# Designing a helical minibinder for the CARD14 PDZ domain

Exposed beta strands pose a mixed chemical problem. At this site on the PDZ domain of human caspase recruitment domain-containing protein 14 (CARD14), methionine and phenylalanine side chains lie beside acidic ones. A binder has to cover the greasy groups without stranding the charged ones, which are costly to separate from water.

Target sequence: QVTMLAFQGDALLEQISVIGGNLTGIFIHRVTPGSAADQMALRPGTQIVMVDYEASEPLFKAVLEDTTLEEAVGLLRRVDGFCCLSVKVNT

Starting minibinder, 66 residues: SLEQMAKGMSLRELEAFQRRLFREVRRKVERVSGSSKASRAKRQALAQRYQVKRDLVEEAKRRKSQ

Backbone model:
């Protein structure tokens, strides 16, 4: 099931890396020790399905279930502040 | 109910409401300090309440933008 985690996603791609894409989905590959993501107990293998973050108008939501890896990285790079990450946990 | 309120809102009103909900959860989560199990659970509960409301707003927006 989908769980939402809210945390300070400042420089989010310095806190996590992702793999996958297209029909596979986007999964966390590494989590930087000590980061806000680490402190929220995000773990490798967790799927990211969506991220909510504040940007220019309107408020942005990025859906990652059907993106290429390149598209997902581009979307996640825009996150530099408080965010809500919607994830699916395998167990 | 939130569902009934959302049905009566224009697309522009729904977008403004969504931004308000996001800023509200940000404010509430930012007041929770620490990295304990209890602090993480509290932040997760706040996020879950926001998620329910956000999903209702998104559904309402989808119906109006067809």

All structures and binding changes here were computed predictions, not measurements. The binder faced the target with helices 2 and 3. Each design made two replacements in the parent, the best sequence so far, so each outcome belonged to a pair.

## The aromatic contacts and the Met4 strand

The first design combined F22Y and R26E on helix 2. Binder Phe22 had nestled among target Asp52, Tyr53, Glu54, Leu59 and Phe82, while binder Arg26 had formed a salt bridge with Glu54 and leaned on Phe82. The variant was predicted to bind less strongly than the parent. Tyr22 kept the packing and added hydrogen bonds to the target backbone, but Glu26 lost the salt bridge, which probably outweighed any gain.

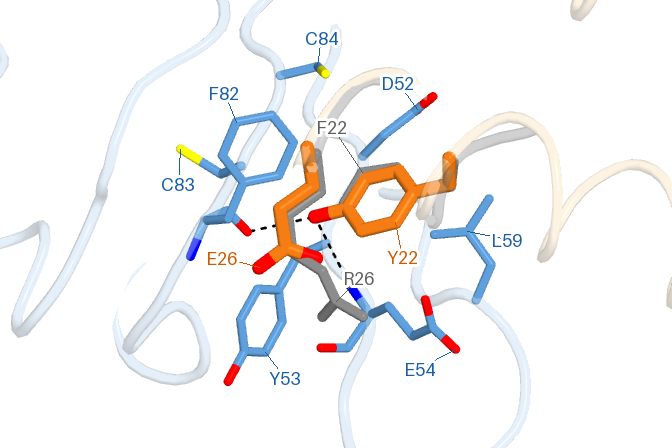
F22Y and R26E near target Asp52, Tyr53, Glu54, Leu59 and Phe82, with old side chains gray, new ones orange and target residues blue. In every panel, a dashed line is a polar contact in that particular model; the description keeps to bonds found in a majority of the models.

F22E and Q48E put acids in place of that same ring and of a helix 3 glutamine that had grazed target Thr3. In the calculations, this pair seemed to hurt binding severely. No reliable pose emerged, but a carboxylate would plausibly be unwelcome between the target's Asp52 and Glu54.

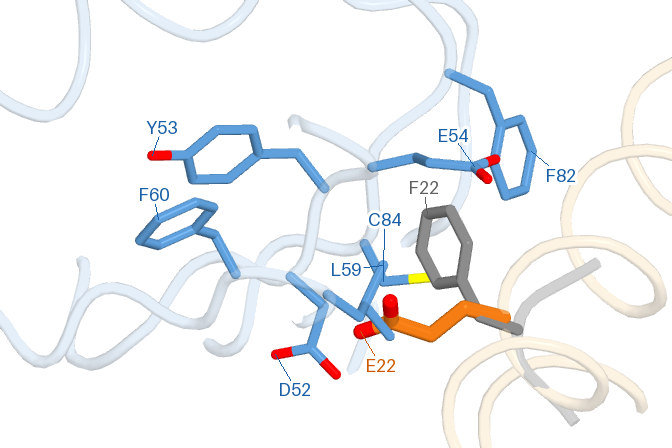
F22E laid onto the parent's pose, near target Asp52, Glu54, Leu59 and Phe82.

A47I and Y50K altered helix 3, where both old residues had touched target Met4. Tyr50 had also contacted target Cys84 and hydrogen-bonded to Asp52. Introducing the pair was predicted to lower binding sharply, and the binder could not be placed with confidence. Crowding at position 47, loss of the ring at 50, or both may have been responsible.

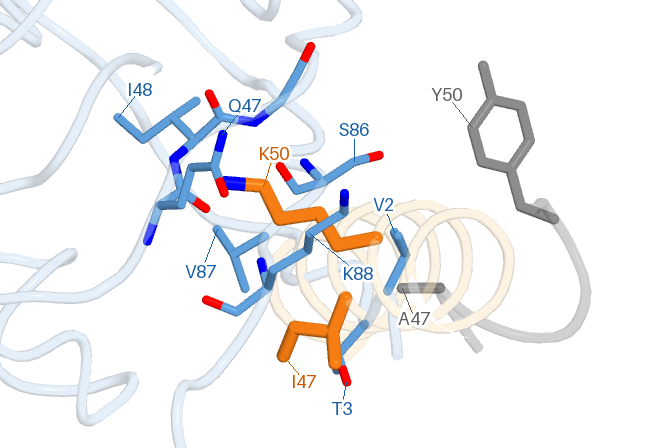
A47I and Y50K laid onto the parent's pose, with target Val2, Thr3, Val49 and Ser86.

V32A and Q51L replaced a valine with no lasting target contact and a glutamine that had rested on target Met4. The calculations indicated that they favored complex formation, and this design became the parent. Leu51 spread across target Val2, Thr3 and Met4, although binder Gln44 let go of target Leu5. Broader nonpolar cover of the strand was the likeliest explanation, though an indirect contribution from Ala32 could not be excluded.

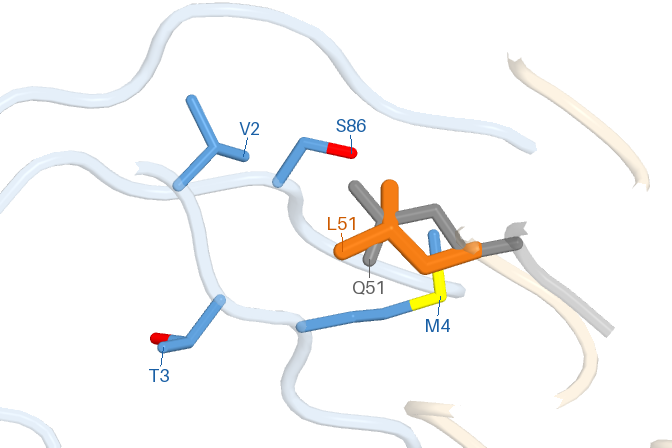
Q51L beside target Val2, Thr3, Met4 and Ser86.

F22L and L51V shrank two side chains: Phe22, which in this parent also reached target Cys84, and the leucine spanning target Val2 to Met4. With these replacements, engagement was expected to be greatly impaired. Leu22 lost target Asp52, Leu59 and Cys84, Val51 reached only Met4, and binder Arg23 lost its salt bridge to Glu54. Both new side chains appeared too small for the surfaces beneath them.

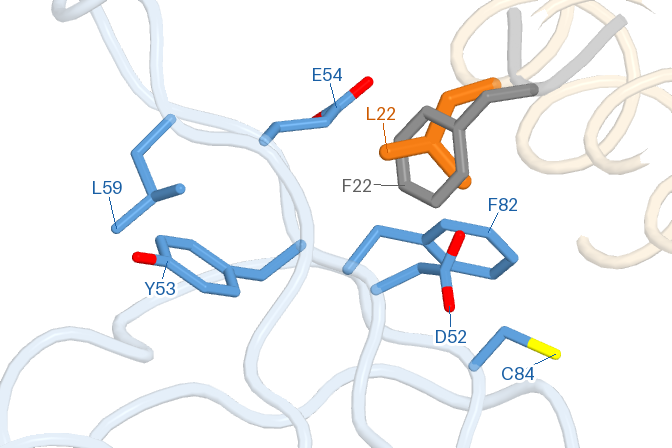
F22L among target Asp52, Tyr53, Glu54, Leu59, Phe82 and Cys84.

E30D and A47S changed a glutamate hydrogen-bonded to target Gln8 and the alanine against target Met4. The modelled variant bound less strongly than the parent. Yet Asp30 kept its hydrogen bond, and Ser47 added one to the Met4 backbone, as did binder Gln48. The contacts did not explain the loss, though a new hydrogen bond need not repay the cost of dehydrating its partners.

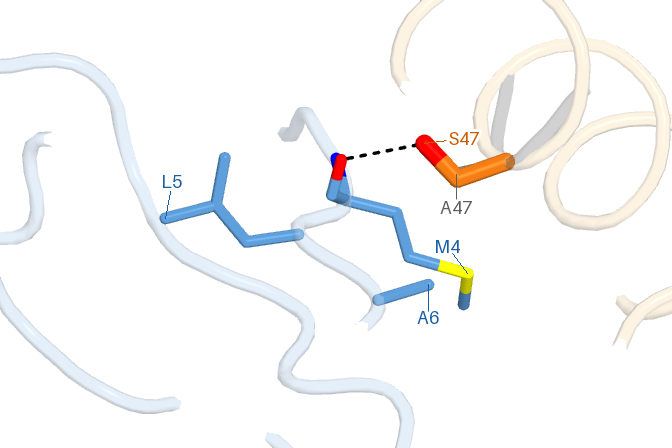
A47S beside target Met4, Leu5 and Ala6.

F22I and R43I replaced the helix 2 ring lying against target Phe82 and its neighbours, and an arginine that had only brushed target Met40. By prediction, the pair seemed to hurt binding. Ile43 settled against Met40, but Ile22 retained only target Glu54 and Leu59, and the hydrogen bond from binder Glu30 to Gln8 disappeared. Extra packing at the edge apparently could not offset these losses.

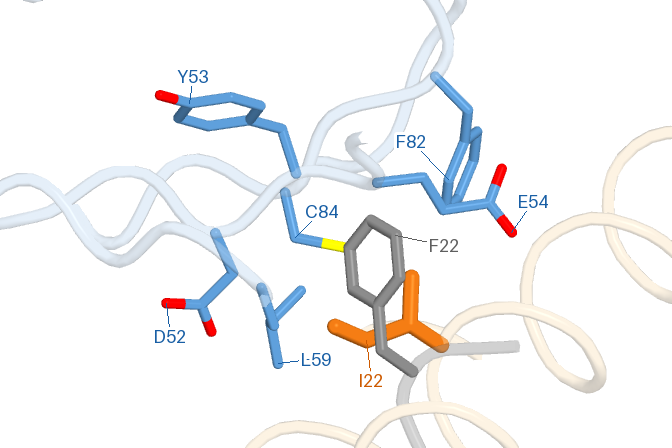
F22I with target Asp52, Tyr53, Glu54, Leu59 and Phe82.

## Around target Asp52 and Glu54

R40K and Y50F were conservative replacements. Binder Arg40 had skimmed target Gln39, and Tyr50 had lain against target Met4, Asp52 and Cys84, hydrogen-bonding to the aspartate. Introducing them lowered the computed binding. Phe50 preserved the packing but lacked the hydrogen bond, while Lys40 made no persistent contact. The comparison suggested that the tyrosine hydroxyl was a useful partner for the covered carboxylate.

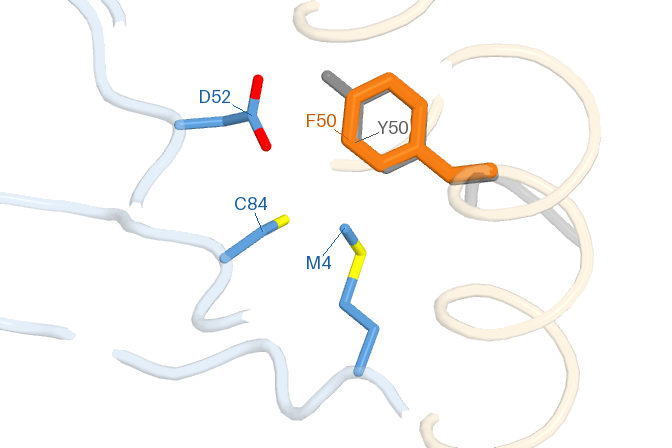
Y50F against target Met4, Asp52 and Cys84.

R26H and R54E exchanged two binder arginines. Arg26 had paired with target Glu54, and Arg54 had paired with target Asp52 while hydrogen-bonding to Ser86. The calculations indicated that the replacements strongly disfavored complex formation. There was no dependable structure, but electrostatics offered a likely reason: histidine is mostly neutral, and a glutamate would repel Asp52.

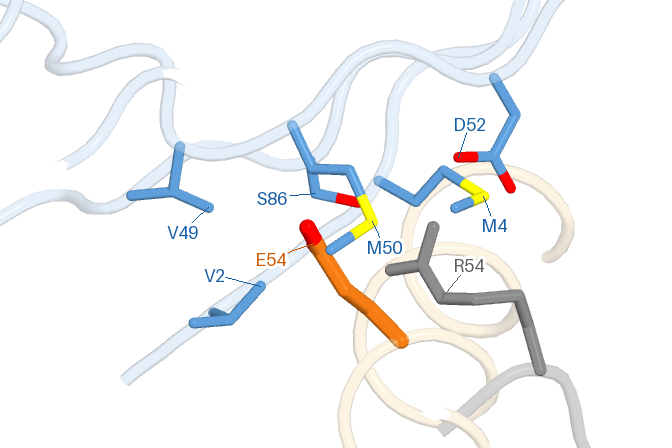
R54E laid onto the parent's pose, near target Met50, Asp52 and Ser86.

R26F and L51M replaced the arginine contacting target Glu54 and Phe82 and the leucine covering target Val2 to Met4. Once the binder took these on, its predicted engagement was badly impaired, and its pose was uncertain. Phenylalanine cannot form a salt bridge, and flexible methionine may have fitted the strand less well than leucine.

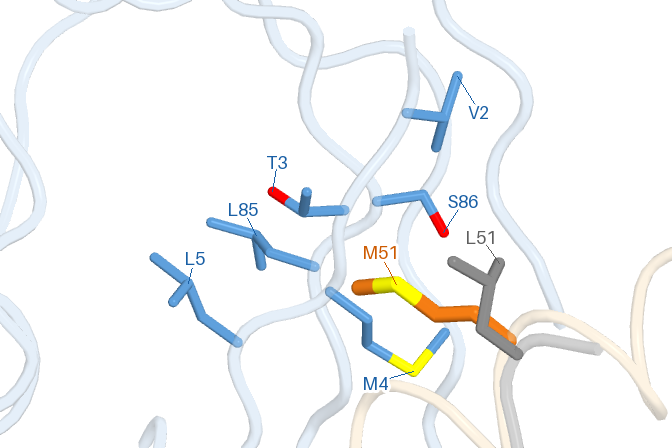
L51M laid onto the parent's pose, beside target Val2, Thr3 and Met4.

Y50S and L51Y changed helix 3 neighbours that together had covered target Val2, Thr3, Met4, Asp52 and Cys84. This variant was predicted to bind far less strongly than the parent. Its contacts could not be assigned reliably. Serine presumably left a gap that a tyrosine one position along, pointing in a different direction from the helix, could not fill.

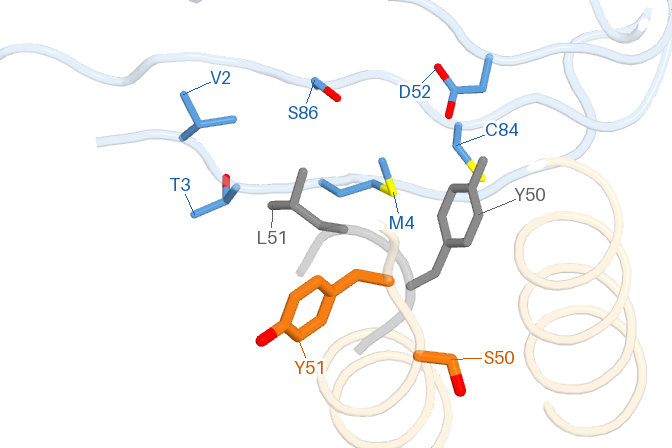
Y50S and L51Y laid onto the parent's pose, with target Val2, Met4, Asp52 and Cys84.

R26E and R43F altered the arginine paired with target Glu54 and the one at the fringe of target Met40. In the model, they seemed to hurt binding greatly. Phe43 gained packing against Met40, and Glu26 still touched target Phe82, but its negative charge now sat close to Glu54. Turning attraction into repulsion probably drove the loss, consistent with the earlier design containing R26E.

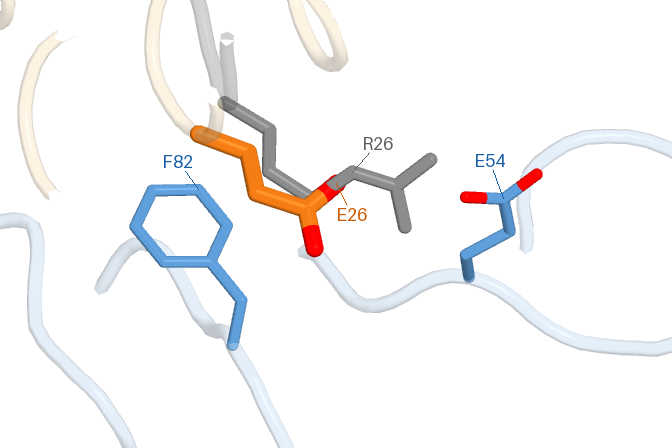
R26E beside target Glu54 and Phe82.

F22V and R26Y changed two binder residues a helical turn apart, both of which had contacted target Glu54 and Phe82. Introducing them was expected to lower binding steeply. No trustworthy pose was obtained. A ring at position 26 apparently could not compensate for a shorter side chain at 22 and a missing positive charge.

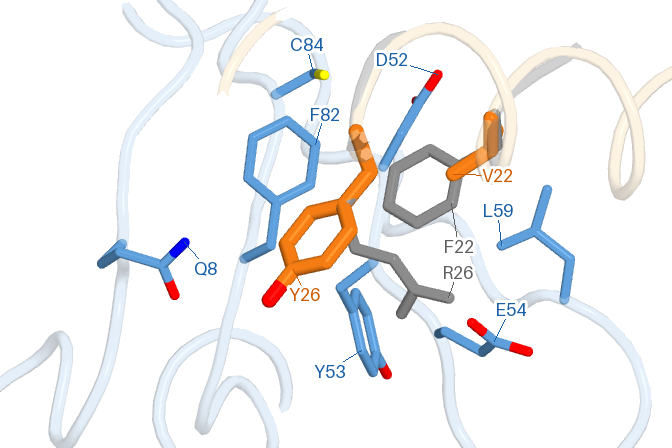
F22V and R26Y laid onto the parent's pose, near target Asp52, Glu54, Leu59 and Phe82.

F22V and R54K combined the same shortening with a lysine in place of the arginine that had held target Asp52 and Ser86. The calculations indicated that this heavily disfavored complex formation, again leaving the geometry unresolved. Because charge was conserved, suspicion fell on the missing ring, although lysine also lacks arginine's broad array of hydrogen-bond donors.

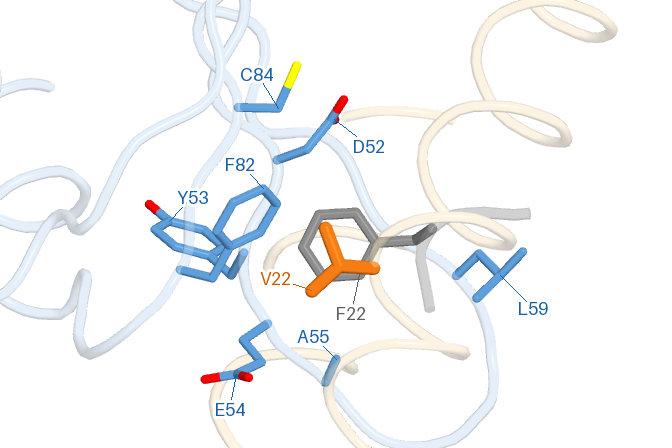
F22V with target Asp52, Tyr53, Glu54, Leu59 and Phe82.

## The flanks of the interface

A47P and L51Y replaced two helix 3 residues that had shared target Met4, with the leucine extending to Val2 and Thr3. With this pair, the binder's engagement was predicted to be severely impaired. The model offered no credible placement. Proline may have distorted the helix, since it cannot donate a backbone hydrogen bond, and tyrosine may have been too bulky at 51.

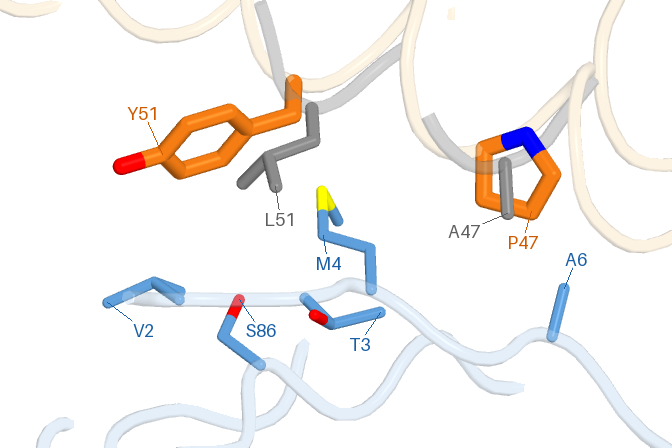
A47P and L51Y laid onto the parent's pose, along target Val2, Thr3, Met4 and Ala6.

R19Q and R26K changed an arginine resting on the target's Pro58 and Leu59 loop and the arginine bridging to target Glu54. The modelled variant bound about as strongly as the parent, which was retained. Gln19 kept the loop contacts, and Lys26 kept both the salt bridge and the contact with target Phe82, though binder Arg23 lost its own bridge. Position 19 thus appeared not to need a charge, while either cation seemed to serve at 26.

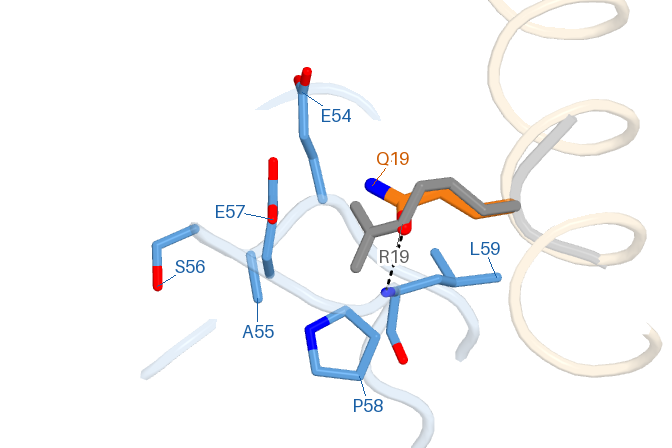
R19Q near target Glu54, Pro58 and Leu59.

R23N and E30L removed two charges from helix 2, where Arg23 had formed a salt bridge with target Glu54 and Glu30 a hydrogen bond with target Gln8. The pair seemed to hurt predicted binding. Asn23 no longer held the target steadily, and Leu30 merely rested against Gln8. That packing was probably a poor exchange for the polar interactions.

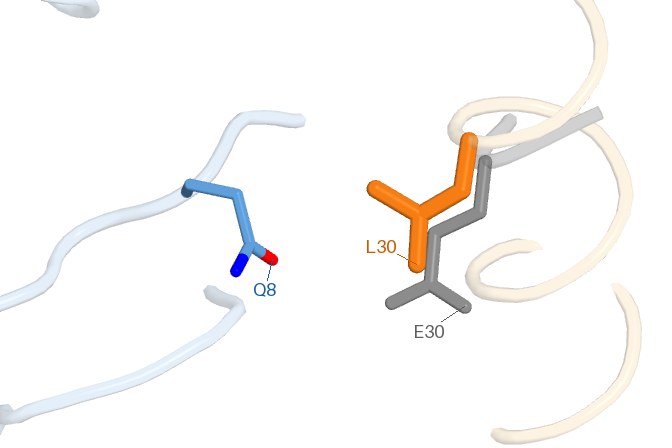
E30L beside target Gln8.

R40L and E58D lay far apart on helix 3. Arg40 had made glancing contact with target Gln39, and Glu58 had lain against target Lys61 in a salt bridge. Introducing them was predicted to raise binding, and both were kept. Leu40 only brushed target Gln39 and Met40, while Asp58 retained the bridge without the packing. Nearby, binder Arg43 settled onto target Met40, and binder Arg54 onto target Asp52. The replaced residues' own contacts explained little, so the benefit may have come through these neighbours.

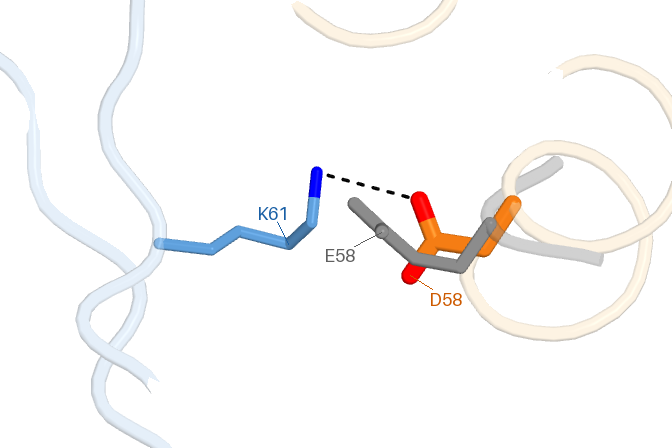
E58D beside target Lys61.

## The interface as a whole

The best design carried V32A, R40L, Q51L and E58D. It had a confidently modelled interface and was predicted to bind far better than the starting minibinder.

Final sequence: SLEQMAKGMSLRELEAFQRRLFREVRRKVERASGSSKASLAKRQALAQRYLVKRDLVDEAKRRKSQ

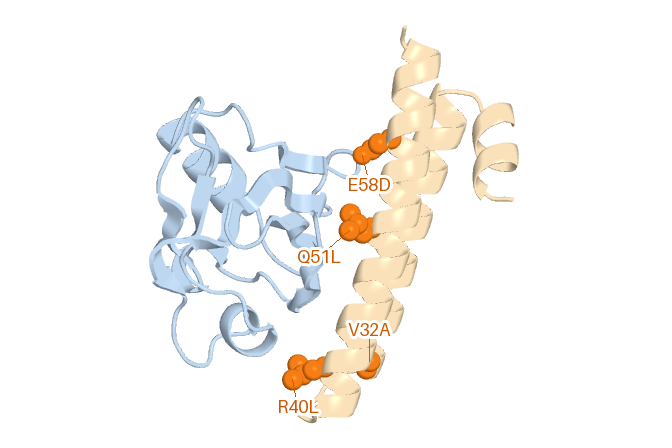
The final complex, with the target pale blue, the binder pale orange and side chains that differ from the start as orange spheres.

Because replacements always came in pairs, preferences at single positions remained inferences. The predictions favored a core of binder Phe22 against target Phe82 and its neighbours, Tyr50 offering its ring to target Met4 and Cys84 and its hydroxyl to Asp52, and Leu51 across target Val2 to Met4. A small alanine suited position 47.

Around this core, they favored complementary polar groups: binder Arg23 and an arginine or lysine at 26 facing target Glu54, binder Arg54 facing target Asp52 and Ser86, Glu30 facing target Gln8, and an acid at 58 facing target Lys61. Binder positions 19, 32 and 40 appeared to allow more freedom.

The predictions argued against shrinking the rings at 22 and 50, placing acids opposite the target's carboxylates, giving up the salt bridges to them, or putting proline into helix 3. Added hydrogen bonds or edge packing did not rescue designs that had surrendered those core contacts or charge pairs.